The starting design was an antibody Fv that sat across several strands and a long loop of a PepSY domain-containing protein from Pseudomonadota. Every structure and binding verdict here came from prediction, not measurement.

Target sequence: MIDEQTALAIARAEAQALGWAFGEPVEAVLRRRRSWFGKLEDRGQWKIRTNAMALGTCAWFVIDASDGRILEKGYVPR

Starting design: VH: EVQLVESGGGLVQPGGSLRLSCAASGFDFSFAYMNWVRQAPGKGLEWVGQIESEYYNYTTHYAESVKGRFTISRDDSKNSLYLQMNSLKTEDTAVYYCARMTMFEDYRWYWGQGTTVTVSS VL: DIVMTQTPLSLSVTPGQPASISCKSSQSLVDEEGETYLNWVLQKPGQSPQRLIYEASNRDSGVPDRFSGSGSGTDFTLKISRVEAEDVGVYYCMQIYQGYTFGQGTKLEIK

Numbering is sequential along each chain, not by an antibody scheme. Binder residues are marked VH or VL, and unmarked residues are the target's.

VH covered the strands, with VH Phe31 against Leu71, Glu72 and Lys73, and its CDR-H3 reaching Trp60, Val62 and Glu72. Its CDR-H2 held Arg33, Arg43 and Asp64 through polar contacts. VL lay along the loop from Arg32 to Leu40, offering acidic side chains to the arginines, while Trp36 sat between the two variable domains.

The first mutant combined VH phenylalanine 31 to histidine with VH tyrosine 55 to phenylalanine. Predicted engagement of the target persisted about unchanged, so the start remained the current lead. In CDR-H1, VH His31 gave up Lys73 but hydrogen bonded to the Leu71 backbone. In CDR-H2, VH Phe55 lost the hydrogen bonds to Arg43 and Asp64 while staying against Arg69 and Leu71. The hydroxyl may have been dispensable, although the two changes could have offset each other.

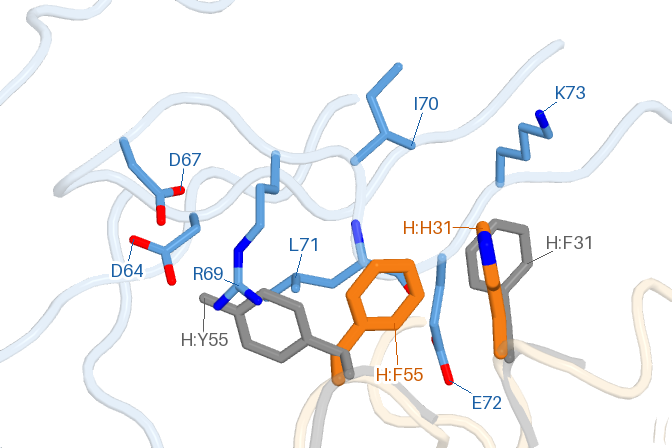
VH phenylalanine 31 to histidine and VH tyrosine 55 to phenylalanine, with old side chains gray, new ones orange, and target residues including Asp64, Arg69 and Leu71 blue. Dashes in these pictures mark polar contacts in a single prediction; the text follows the consensus of the predictions, so the two can differ.

For VL aspartate 31 to methionine, in CDR-L1, the computed effect on binding was favorable, and this mutant became the current lead. The aspartate had formed a salt bridge with Arg34 and touched Leu40. Methionine lay along Arg34, Gly38, Lys39 and Leu40, suggesting that a flexible nonpolar chain covering this loop was worth more than the charge pair.

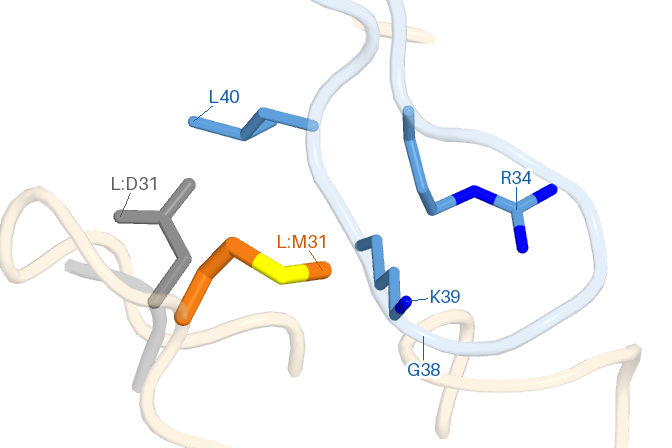
VL aspartate 31 to methionine, beside target Arg34, Gly38, Lys39 and Leu40.

Given VH tyrosine 107 to tryptophan, the binder was expected to bind worse than the current lead. This CDR-H3 tyrosine had rested against Arg34 and hydrogen bonded to its backbone. Tryptophan did neither and leaned on Arg33, which lost contacts with VH Tyr33, VH Tyr56 and VH Met103. The larger ring probably crowded its neighbors.

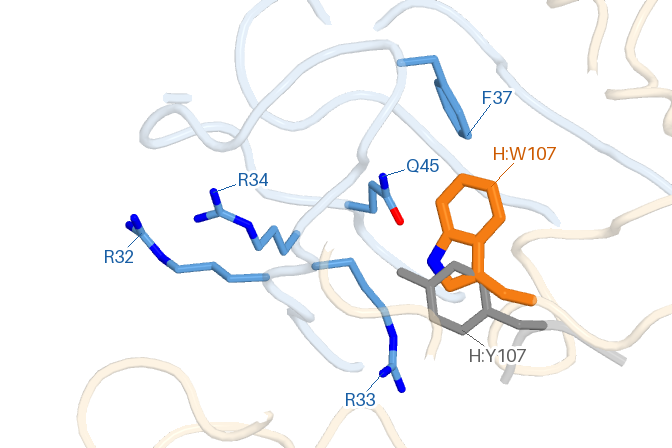
VH tyrosine 107 to tryptophan, near target Arg32, Arg33 and Arg34.

The modelled complex bearing VH methionine 103 to phenylalanine was far tighter, and the change joined VL Met31 in the current lead. Methionine, in CDR-H3, had touched Arg33 and Glu72. The ring settled among Arg31, Arg32, Arg33, Gln45 and Lys47, and the residue kept its backbone hydrogen bond to Glu72 while adding one to Lys47. Arginine and lysine offer long aliphatic stems and cationic tips, both good partners for an aromatic face, which plausibly explained the gain.

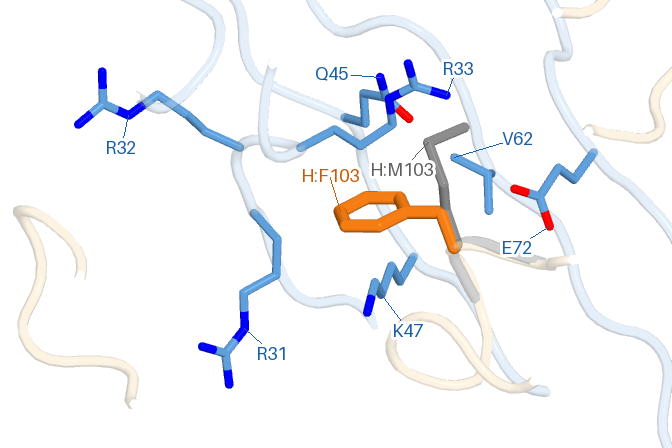
VH methionine 103 to phenylalanine, among target Arg31, Arg32, Arg33, Gln45 and Lys47.

The form with VH threonine 102 to serine, next door in CDR-H3, was predicted to perform far worse than the current lead. Serine kept the hydrogen bond to Glu72, yet the binder shifted on the target and the salt bridge from VH Glu52 to Arg33 was lost. The local contacts did not explain this, though threonine's branched side chain may have steadied the loop.

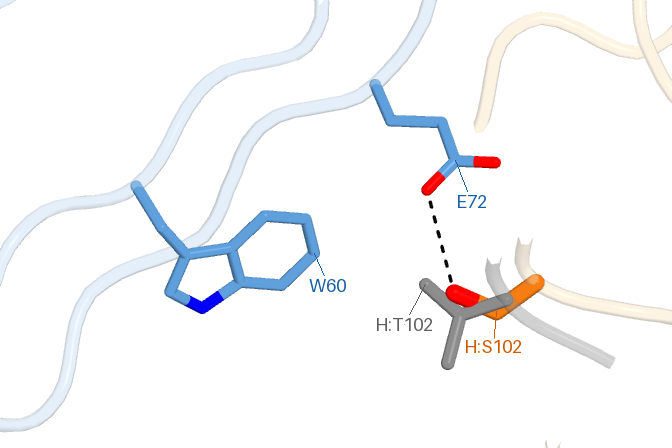
VH threonine 102 to serine, with target Trp60 and Glu72.

Changing VL tyrosine 100 to leucine, in CDR-L3, hurt predicted binding badly, and the mutant was dropped. Tyrosine had touched both Arg34 and Trp36 and hydrogen bonded to the arginine. Leucine reached only Trp36, so nonpolar bulk apparently could not replace a ring with a polar tip.

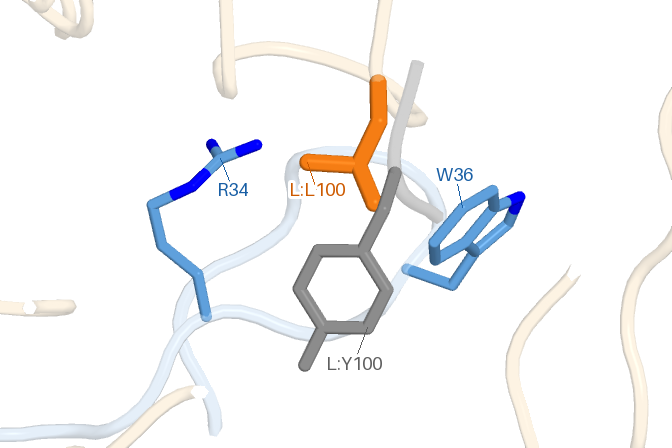
VL tyrosine 100 to leucine, beside target Arg34 and Trp36.

With VH aspartate 106 to alanine, computed engagement waned sharply, and the current lead stood. This CDR-H3 aspartate had formed a salt bridge with Lys47. The mutant could not be placed reliably on the target, leaving no new contacts to read, but the charge pair was probably an important anchor.

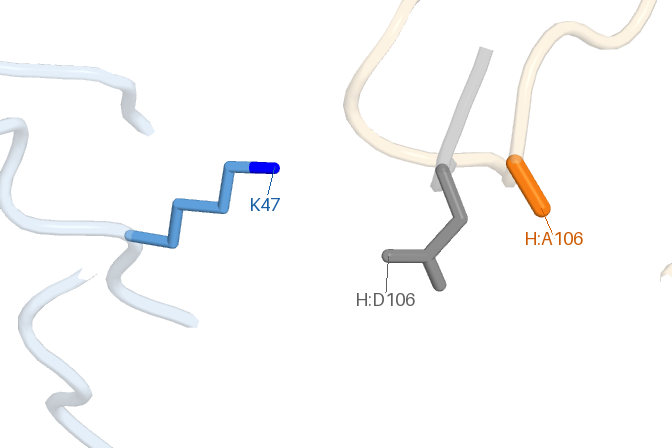
VH aspartate 106 to alanine, with target Lys47.

For VH tyrosine 55 to arginine, the predicted effect was strongly unfavorable relative to the current lead. Hydrogen bonds to Arg43 and Asp64 and ring contacts with Arg69 and Leu71 gave way to backbone-mediated bonds with Arg69 and Ile70, and the binder moved. Since phenylalanine had been tolerated in the earlier pair, the likelier trouble was losing the ring or putting a positive charge near two target arginines.

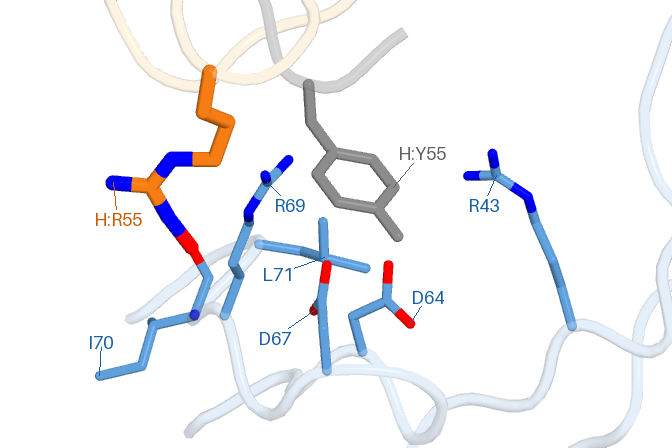
VH tyrosine 55 to arginine, near target Arg43, Asp64, Arg69, Ile70 and Leu71.

A binder given VL tyrosine 97 to threonine was expected to bind far worse than the current lead. From CDR-L3, tyrosine had lain against Gly38 and hydrogen bonded to its backbone. Threonine only grazed Trp36, Phe37 and Gly38, and the Fv sat differently. It still had a hydroxyl, but presumably lacked the reach to use it.

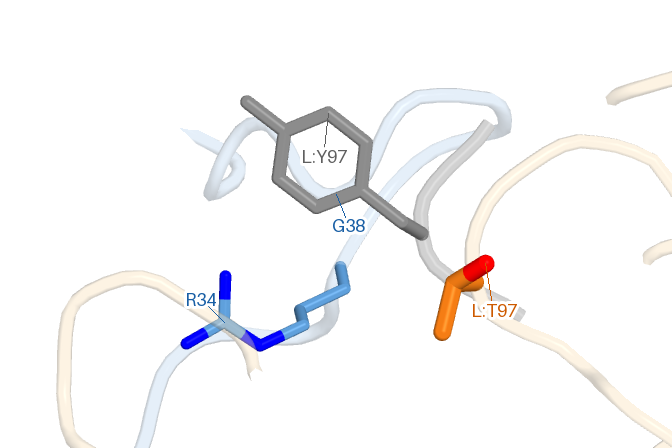
VL tyrosine 97 to threonine, with target Arg34 and Gly38.

The modelled complex carrying VH phenylalanine 103 to asparagine was far looser than that of the current lead. Asparagine preserved the backbone hydrogen bonds and made its own to Gln45 and Lys47. However, the ring's broad contact vanished, as did the salt bridge from VH Asp106 to Lys47. This site seemed to reward filling more than extra hydrogen bonding.

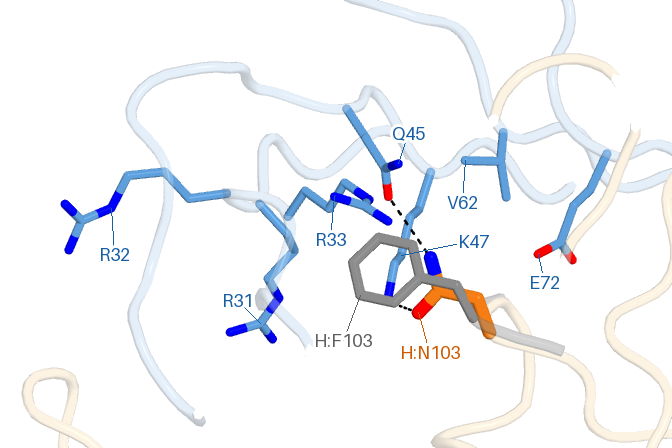
VH phenylalanine 103 to asparagine, among target Arg33, Gln45, Lys47 and Glu72.

The form with VH glutamate 52 to aspartate was predicted to perform about on a par with the current lead, which kept its glutamate. Either acid formed the salt bridge from CDR-H2 to Arg33, so the shorter chain appeared sufficient in this setting.

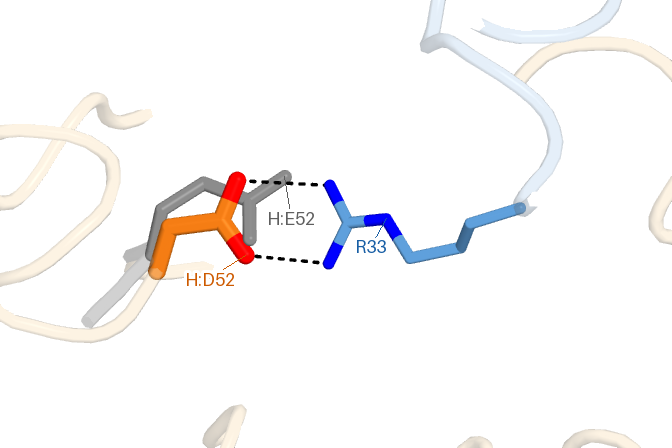
VH glutamate 52 to aspartate, with target Arg33.

Changing VH tyrosine 56 to tryptophan, also in CDR-H2, hurt computed binding and was not carried forward. Tyrosine had touched Arg33 and Glu41 and hydrogen bonded to Glu41 and Gln45. Tryptophan retained only the Arg33 contact, probably because its ring nitrogen could not stand in for the hydroxyl.

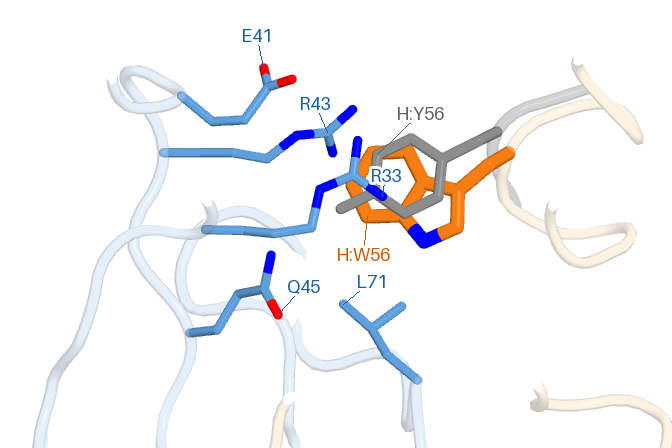
VH tyrosine 56 to tryptophan, near target Arg33, Glu41 and Gln45.

With VH glutamine 50 to leucine, predicted engagement fell far below that of the current lead. Both side chains met Trp36 from CDR-H2, so the direct contact offered no explanation. Farther off, VH Phe31 lost Glu72 and Lys73, and VH Tyr33 lost Glu72, hinting at an indirect effect on how CDR-H1 sat.

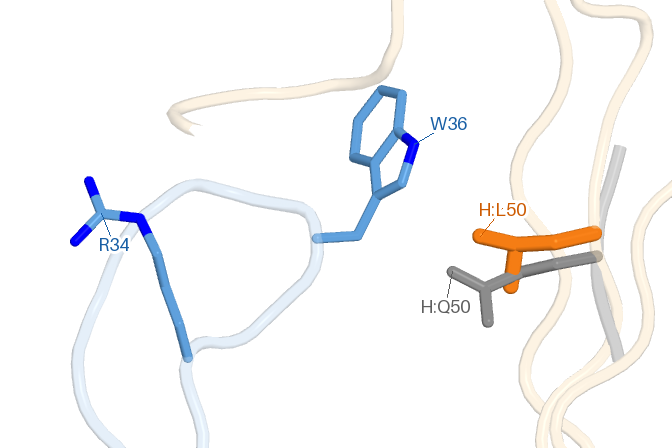
VH glutamine 50 to leucine, beside target Arg34 and Trp36.

For VH glutamate 52 to aspartate together with VH tyrosine 107 to histidine, the computed effect was strongly unfavorable, and neither was kept. Histidine gave up tyrosine's hold on Arg34 and hydrogen bonded to Arg33, while VH Asp52 no longer had a stable partner. Because the aspartate alone had been tolerated, suspicion fell on the histidine or on the combination. Both replacements of VH Tyr107 had let go of Arg34.

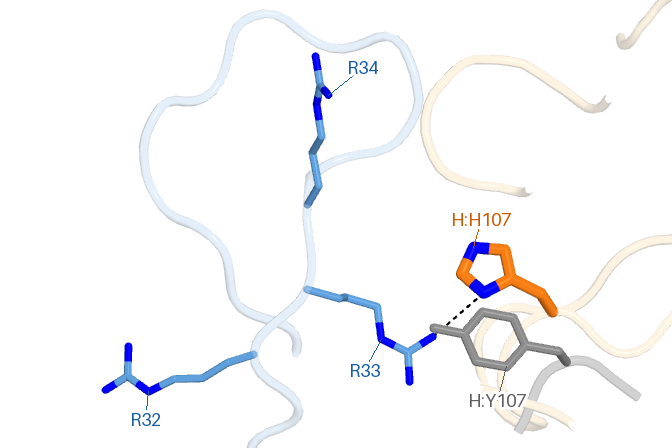
VH tyrosine 107 to histidine, with target Arg32, Arg33 and Arg34.

Given both VH tyrosine 56 to arginine and VH phenylalanine 103 to tryptophan, the binder was expected to bind far worse than the current lead. No trustworthy arrangement of the complex emerged. Both original rings had touched Arg33. The new arginine may have been repelled there, or the tryptophan may have been too large, but the pair could not separate these possibilities.

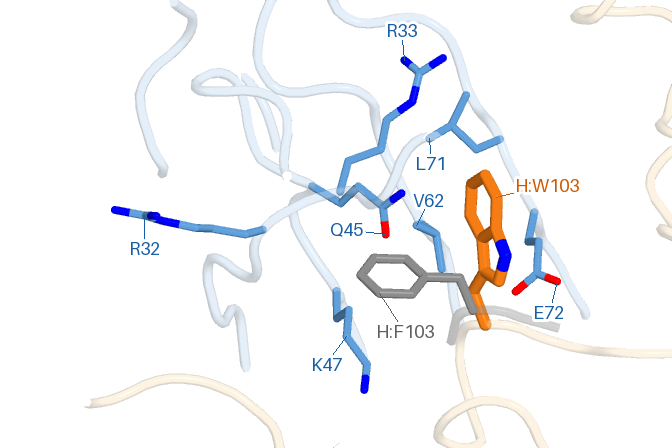
VH phenylalanine 103 to tryptophan, among target Arg32, Arg33, Gln45 and Lys47.

The modelled complex bearing VH phenylalanine 31 to leucine and VH tyrosine 33 to alanine was tighter, making this mutant the current lead. Leucine kept the CDR-H1 contacts with Leu71, Glu72 and Lys73 but dropped Ile70. Alanine gave up tyrosine's contact with Glu72 and only brushed Arg33. The contacts did not explain the gain. Less bulk may have eased the fit, but neither change could be credited alone.

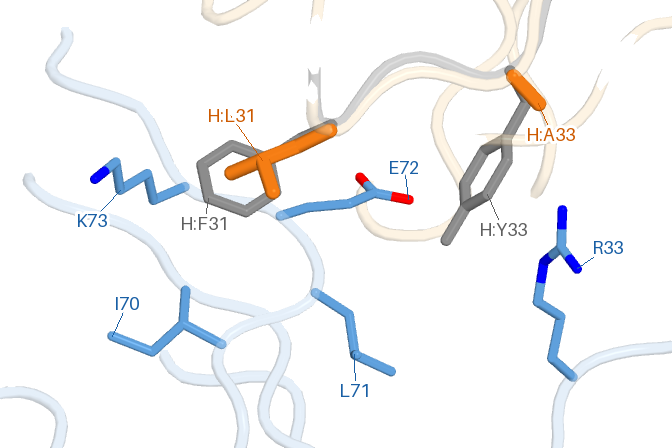
VH phenylalanine 31 to leucine and VH tyrosine 33 to alanine, near target Arg33, Leu71, Glu72 and Lys73.

That mutant was the best overall, carrying VL Met31, VH Phe103, VH Leu31 and VH Ala33. It was predicted to bind far better than the start, with a confidently modelled interface.

Final design: VH: EVQLVESGGGLVQPGGSLRLSCAASGFDFSLAAMNWVRQAPGKGLEWVGQIESEYYNYTTHYAESVKGRFTISRDDSKNSLYLQMNSLKTEDTAVYYCARMTFFEDYRWYWGQGTTVTVSS VL: DIVMTQTPLSLSVTPGQPASISCKSSQSLVMEEGETYLNWVLQKPGQSPQRLIYEASNRDSGVPDRFSGSGSGTDFTLKISRVEAEDVGVYYCMQIYQGYTFGQGTKLEIK

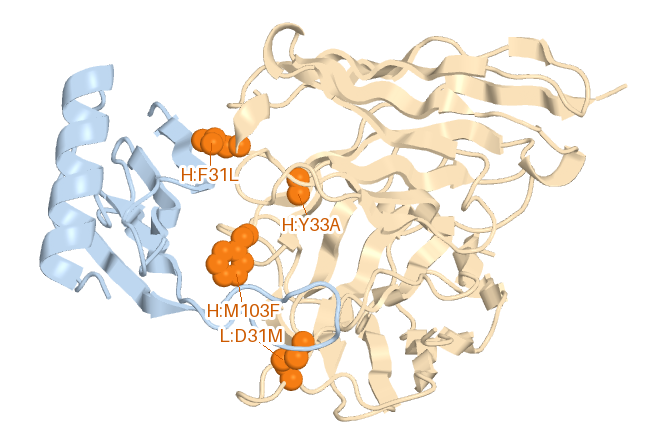
The whole final complex, with the target pale blue, the binder pale orange, and side chains that differ from the start as orange spheres.

Taken together, the predictions favored meeting this basic surface with well-fitted aromatic rings and selected acids. In CDR-H3 they preferred VH Phe103 among the target's arginines and Lys47, VH Asp106 paired with that lysine, VH Thr102 at Glu72, and VH Tyr107 on the Arg34 backbone. In CDR-H2 they favored glutamine at VH 50, a ring at VH 55 and tyrosine at VH 56, and accepted either acid at VH 52 when nothing else changed. Along the target loop they preferred methionine to aspartate at VL 31, along with the reach and hydrogen bonding of VL Tyr97 and VL Tyr100. In CDR-H1, the smaller VH Leu31 and VH Ala33 were favored as a pair.

The predictions argued against enlarging VH Tyr56 or VH Tyr107 to tryptophan, shortening the CDR-L3 tyrosines, putting a small polar residue at VH 103, removing the acid at VH 106, or bringing arginine to VH 55. They also cautioned against assuming that a change was safe because it preserved a direct contact, as the unfavorable serine at VH 102 and leucine at VH 50 both did.